# Nanobody substitutions against a bacterial DUF4160 protein

The target is a bacterial protein containing DUF4160, a domain of unknown function, and the sequence here may be just one domain of it. The nanobody's site runs from a strand through a loop onto a helix.

Target sequence: MCGTISLGKLKKSGYIFITWIGDHDPYHVHIFKDGKEIAKYNLEDNVVIKGKINNKILKAIAELRKEKRL

Starting nanobody: QVQLVESGGGLVQAGGSLRLSCAASGAIDDLAVMTWFRQAPGKEREFVAAVFMFDDSTTYLPSVKGRFTISRDNAKNTVYLQMSSLKPEDTAVYYCGGIKYYSGLSAEDVDYWGQGTQVTVSS

Predicted starting complex, target first:
Amino acid sequence: MCGTISLGKLKKSGYIFITWIGDHDPYHVHIFKDGKEIAKYNLEDNVVIKGKINNKILKAIAELRKEKRL
Amino acid sequence: QVQLVESGGGLVQAGGSLRLSCAASGAIDDLAVMTWFRQAPGKEREFVAAVFMFDDSTTYLPSVKGRFTISRDNAKNTVYLQMSSLKPEDTAVYYCGGIKYYSGLSAEDVDYWGQGTQVTVSS
């Protein structure tokens, strides 16, 4: 349940995007589908830390940033 | 289920320019990244350039940055590599690649390859 803290949980395009209280530098997000973590993405450098992401996830991240929710 | 066909290769003098084309067909809406790689004789395939399909952002091999430009047309079915200030070391077979699941830009990350087009730069 790490990452269920309300400050970092976002739902977009069928994925859940979570930052934790006390997340480290660089700033990054954990990405979940159907309750399973599928990737970690570095928001500072725009690179995948772990896992793989498709174009739908990339679009979702960009939209969340434009909305200032990331 | 993506088909990629390169064209535009040929023989060109050092300092010259050439534009490569990559026509994409099939399930192209699933692609996250389109890339160009190249392979000189006896060498591994080397990343050259990439464009992210969502926002058209680009990334380049440092040695070609400022000389090569990756771009897409309005239909978004064709990706180009505009090459200028060509050098003999740019001589290679150039491959178009498609990435469905982005995690990196190495050759192992590419899901679909074209058959390649030869570029030869004479001194």

Numbering is sequential along each chain and follows no antibody scheme. Initially, the binder's CDR3 covers the strand and loop: Y101 packs on target K52 and N54, Y102 on V48 and I53, and S103 on K52. Y102 also makes a backbone-to-backbone hydrogen bond with target I53. On the helix, binder A32 meets N55, and binder F54 meets K59 and A62.

All structures and binding effects here are computed, not measured. Each variant is built on and compared with the reference, the best design so far.

## A32S and S103G

The A32S/S103G variant is predicted to bind on par with the reference, which stays in place. Serine adds a hydroxyl in CDR1 near target N55, and glycine removes the side chain that met target K52. The variant has no reliable pose, so the tie says little about either contact.

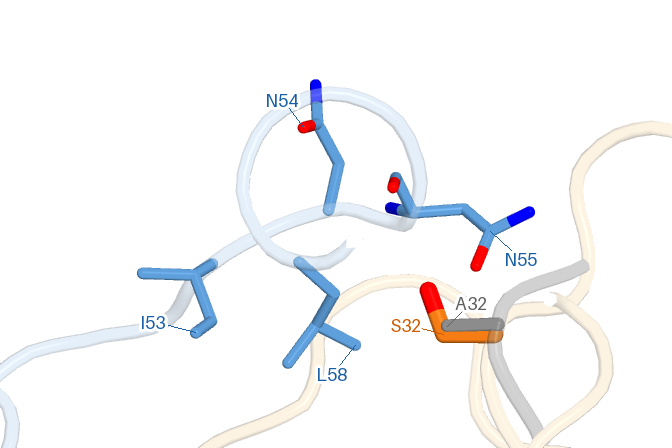
A32S near target I53, N54, N55 and L58, with the old side chain gray, the new one orange and the target blue. These views use one predicted model apiece and draw its polar contacts as dashes; the text goes by what most predictions agree on, which may be fewer bonds.

## A32K and Y101R

The binder bearing A32K and Y101R is modelled to engage the target less tightly than the reference. Its placement is uncertain, but two new positive charges beside a lysine-rich stretch of target could plausibly be repelled.

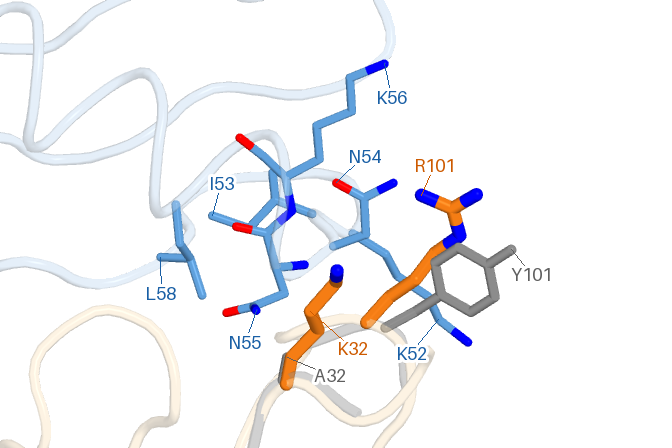
Y101R and A32K, superposed on the reference pose, near target K52, N54, N55 and K56.

## M53L and F54Y

On this prediction, M53L with F54Y would strengthen binding, and both are carried forward. In CDR2, M53 had no steady contact, whereas L53 grazes target N55. Y54 keeps the ring's contacts with target K59 and A62 and adds L58. Fuller coverage of the helix may explain the gain, though neither substitution is isolated.

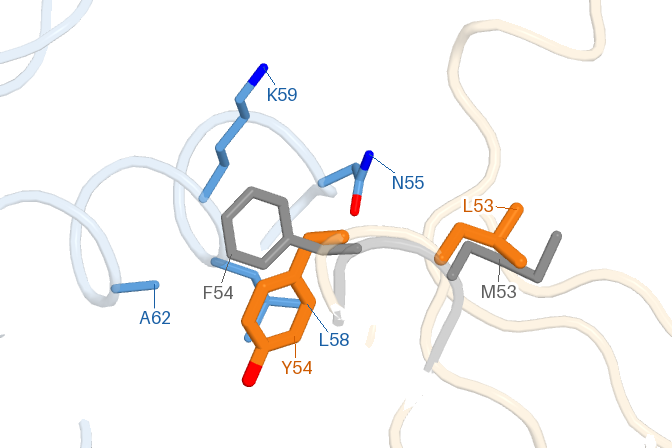
F54Y and M53L beside target N55, L58, K59 and A62.

## D30L and Y102H

The D30L/Y102H variant is expected to bind far more weakly than the reference and cannot be placed with confidence. D30 only brushed target N55, while Y102 packed on target V48 and I53. I suspect the smaller, more polar histidine suits those aliphatic side chains poorly.

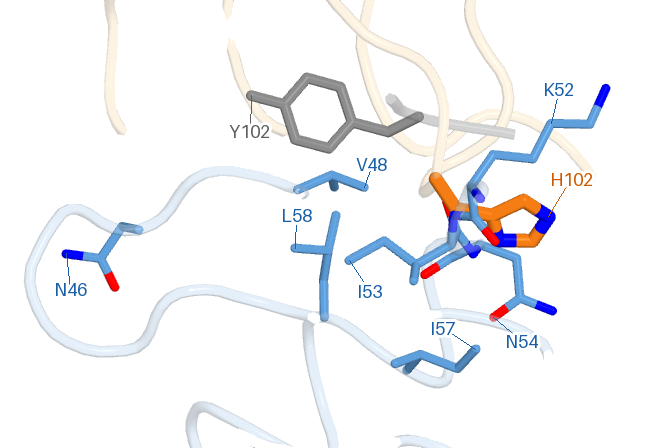
Y102H, superposed on the reference pose, near target N46, V48, I53 and L58.

## Y101F and Y102L

With Y101F and Y102L, the binder is predicted to engage much less tightly, and no dependable pose emerges. Position 101, over target K52 and N54, loses only a hydroxyl, but 102 loses its ring too. Hydrophobicity alone seems insufficient for this pair.

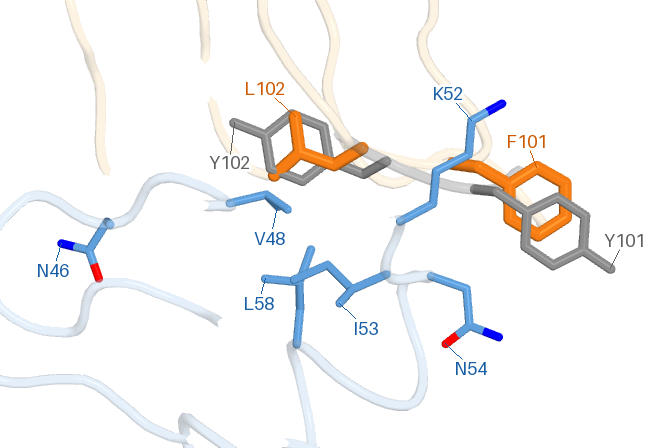
Y102L and Y101F near target V48, K52, I53 and N54.

## L31F and S103A

L31F with S103A would make binding stronger on this prediction, and the pair joins the reference. F31 skims target N55 as leucine did, and A103 packs on target K52 as serine did. A methyl group may suit the lysine's aliphatic stem, but the unchanged contacts leave the gain unexplained.

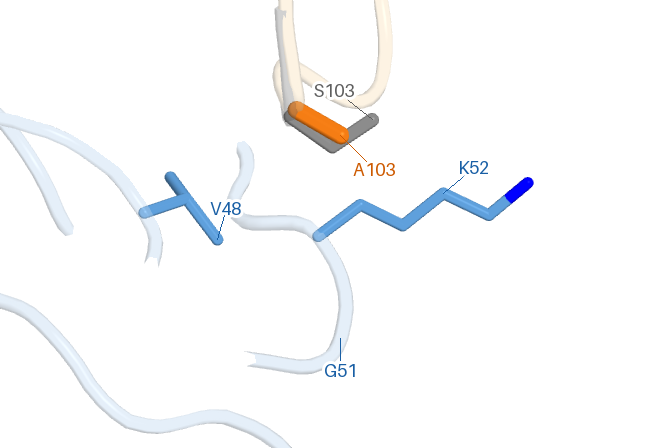
S103A beside target V48, G51 and K52.

## I99L and L105F

The I99L/L105F variant is predicted to bind more strongly and becomes the reference. Neither CDR3 position steadily touches the target, before or after. Elsewhere, binder F52 now packs on target L58, Y101 adds target I53, and Y102 hydrogen-bonds to the backbone of target N46, while A32 stops packing on N55. The substitutions presumably act indirectly, by adjusting how the loops sit.

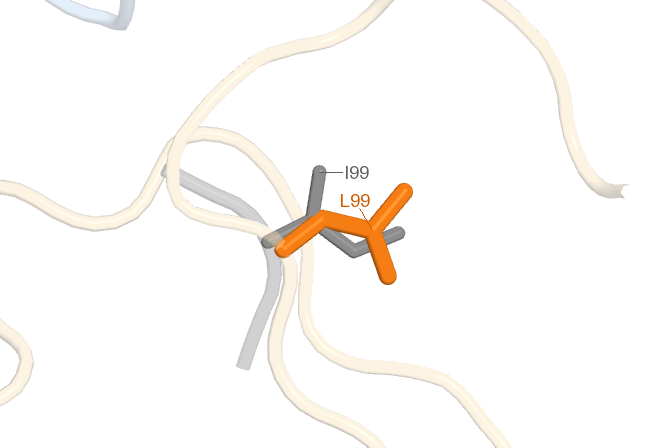
I99L, with no target residue close enough to be drawn.

## F52R and L53P

The binder bearing F52R and L53P is computed to hold the target far less tightly, with no convincing pose. Arginine puts a charge where a ring packed on target L58. Proline replaces a leucine that merely grazed target N55, but it could distort the CDR2 backbone.

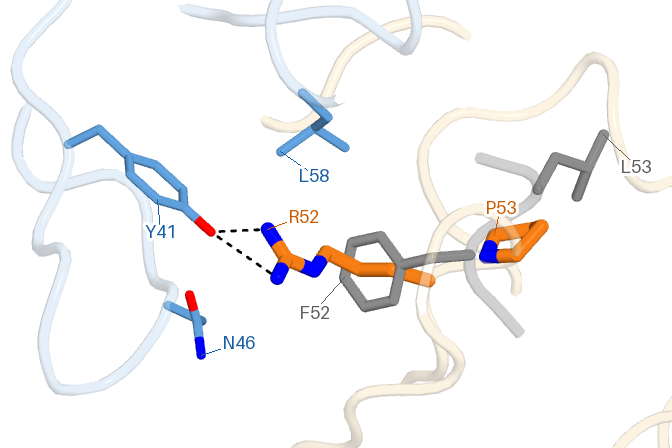
F52R and L53P near target Y41, N46 and L58.

## Y101A and Y102W

On this prediction, Y101A with Y102W would weaken binding greatly, and the pose is unresolved. Alanine gives up the ring lying on target K52, I53 and N54. Tryptophan may be too bulky for the place Y102 now fills among target V47, V48, I53 and L58, and it lacks the hydroxyl that likely bonds to N46.

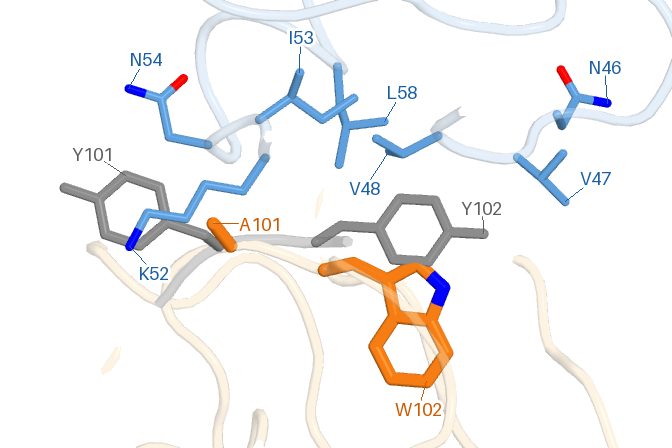
Y102W and Y101A, superposed on the reference pose, near target V47, V48, K52, I53 and L58.

## F31W and F52I

The F31W/F52I variant is expected to bind far more weakly, again without a trustworthy pose. Tryptophan enlarges a residue that only skimmed target N55. Isoleucine is hydrophobic, but being shorter and β-branched, it may not reproduce the ring's packing on target L58.

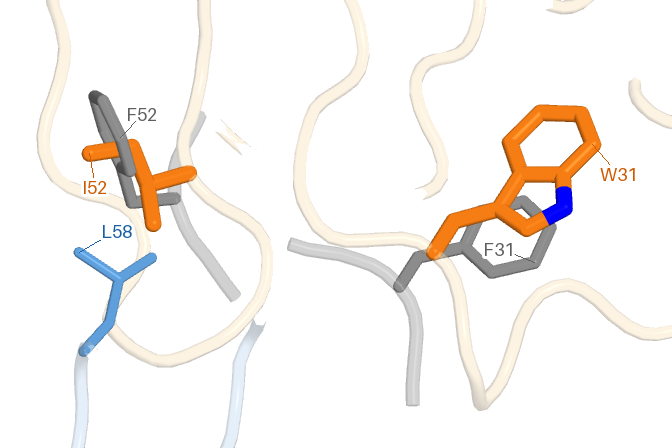
F52I and F31W with target L58.

## V33I and Y54F

The binder bearing V33I and Y54F is predicted to engage more tightly, and both are kept. Position 33 has no steady target contact with either side chain. The restored F54 covers target L58, K59 and A62 just as tyrosine did, so those contacts need no hydroxyl. Y102 newly reaches target Y41, perhaps because isoleucine alters packing beneath the loops.

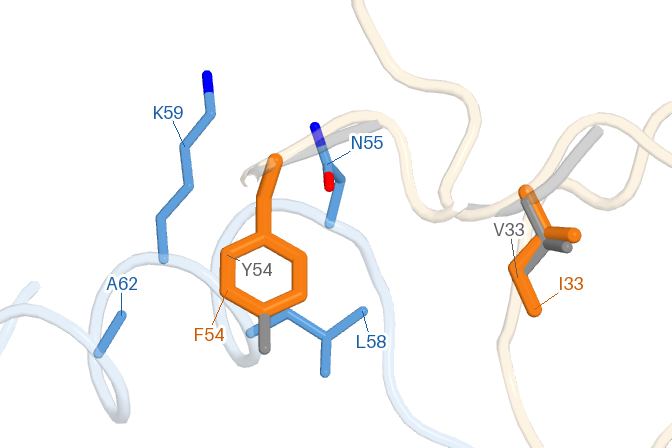
Y54F and V33I near target N55, L58, K59 and A62.

## F52S and F54P

F52S with F54P would sharply weaken binding on this prediction, leaving the binder's position uncertain. Both CDR2 rings disappear, one from target L58 and the other from L58, K59 and A62. Serine and proline probably cannot cover that helical face.

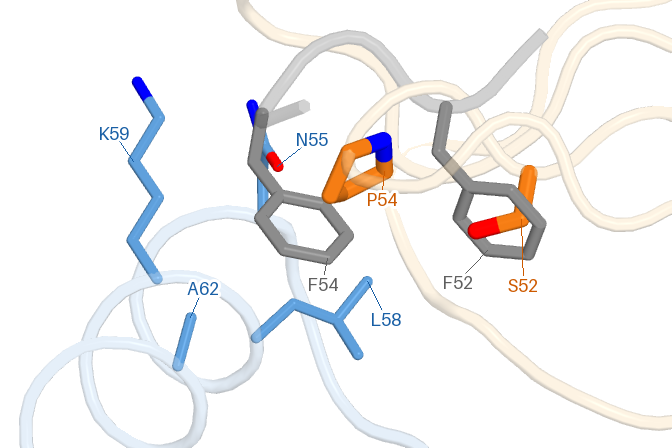
F54P and F52S near target N55, L58, K59 and A62.

## F54Y and Y101E

The F54Y/Y101E variant is predicted to bind more weakly than the reference. Y54 retains the three helix contacts, and E101 still packs on target K52, I53 and N54. Glutamate might be expected to pair with the lysine, but no salt bridge appears. The lost ring surface may be the cost, though the hydroxyl at 54 could contribute.

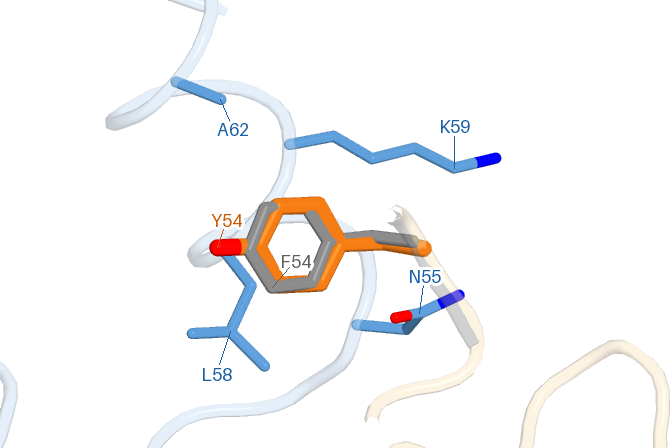
F54Y beside target N55, L58, K59 and A62.

## Y101K and Y102N

With Y101K and Y102N, the binder is modelled to engage far less tightly and finds no settled pose. Lysine brings like charge toward target K52. Asparagine is probably too short and polar to replace a ring touching target Y41, V47, V48, I53 and L58.

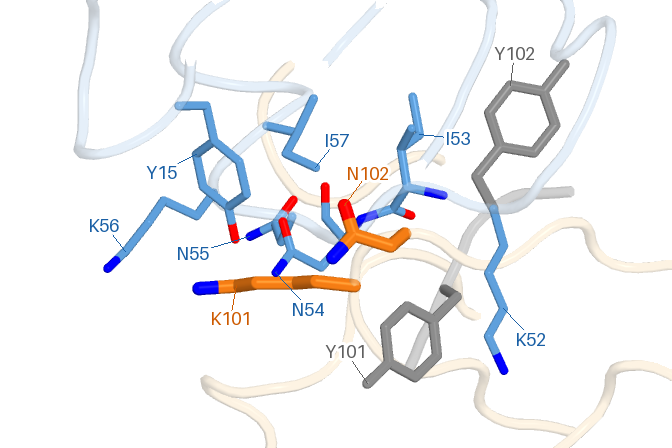
Y102N and Y101K, superposed on the reference pose, near target K52, I53, N54 and N55.

## A32S and A103T

On this prediction, A32S with A103T would make binding much weaker. A32 lightly touched target I53, N55 and L58, whereas S32 packs on N55 and hydrogen-bonds to its backbone. T103 trades alanine's packing on target K52 for glancing contacts with V48, G51 and K52. The branched threonine may fit poorly here, and a new hydrogen bond evidently does not guarantee a predicted gain.

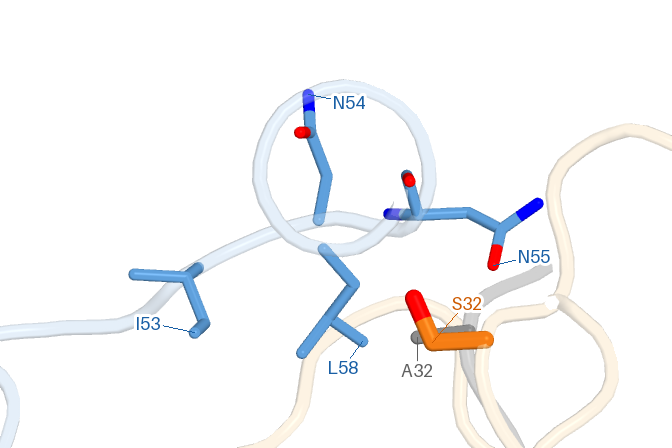
A32S beside target I53, N54, N55 and L58.

## Y102S and A103S

The Y102S/A103S variant is expected to bind far more weakly, and its pose is unreliable. Serine at 103 packed on target K52 in earlier references, so the likelier cause is losing Y102, with its broad packing and its bond to target N46.

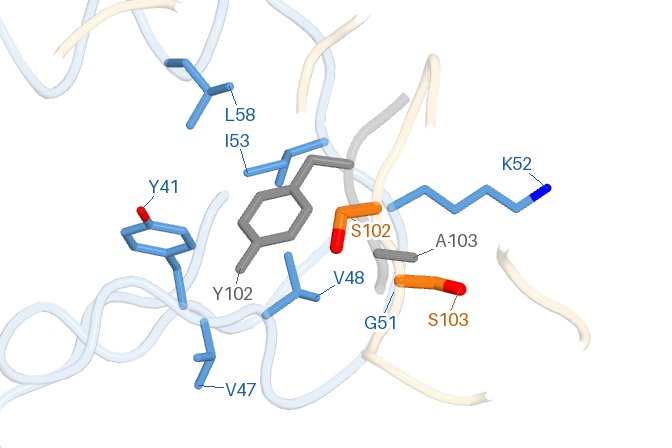
Y102S and A103S near target Y41, V47, V48, K52, I53 and L58.

## F52L and Y102L

The binder bearing F52L and Y102L is predicted to engage much less tightly and cannot be confidently positioned. Both rings packed on target L58, and Y102 also spanned the strand and loop. Leucine keeps the hydrophobicity but apparently lacks the reach or flat shape.

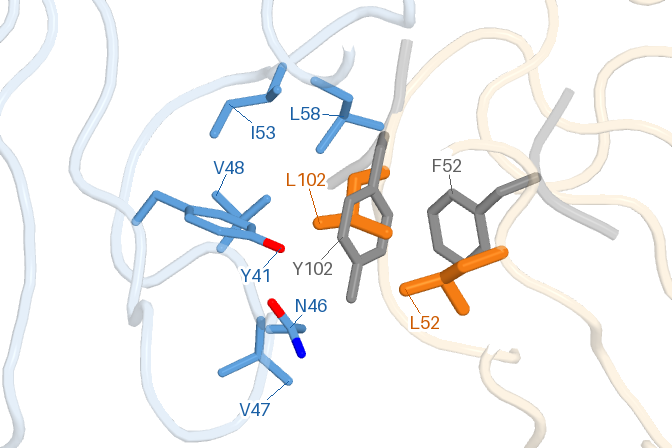
Y102L and F52L near target Y41, N46, V47, V48, I53 and L58.

## The resulting design and what the target wants

The best design is the reference established by V33I and Y54F. It differs from the start by L31F, V33I, M53L, I99L, S103A and L105F, and is predicted to bind far more strongly, through a confidently modelled interface.

Final nanobody: QVQLVESGGGLVQAGGSLRLSCAASGAIDDFAIMTWFRQAPGKEREFVAAVFLFDDSTTYLPSVKGRFTISRDNAKNTVYLQMSSLKPEDTAVYYCGGLKYYAGFSAEDVDYWGQGTQVTVSS

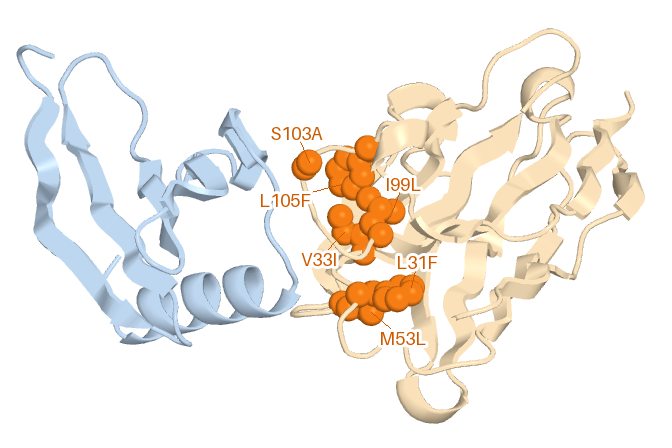
The final complex, with the target pale blue, the binder pale orange and side chains that differ from the start as orange spheres.

The predictions favor four aromatic binder residues at the interface, though paired substitutions limit what can be assigned to each. Y102 is central, packing on target Y41, V47, V48, I53 and L58 and hydrogen-bonding to the backbones of N46 and I53. Y101 covers the target loop from K52 to N54. On the helix, F52 meets L58, while F54 lies across L58, K59 and A62, where tyrosine makes the same contacts.

Beside these rings, the predictions favor a small residue at 103, preferably alanine, against target K52. Conservative hydrophobic changes at supporting positions such as 33, 99 and 105 also accompany predicted gains. They argue against replacing Y102 or F52, putting charge at 101, introducing proline into CDR2, or pairing a branched residue at 103 with serine at 32.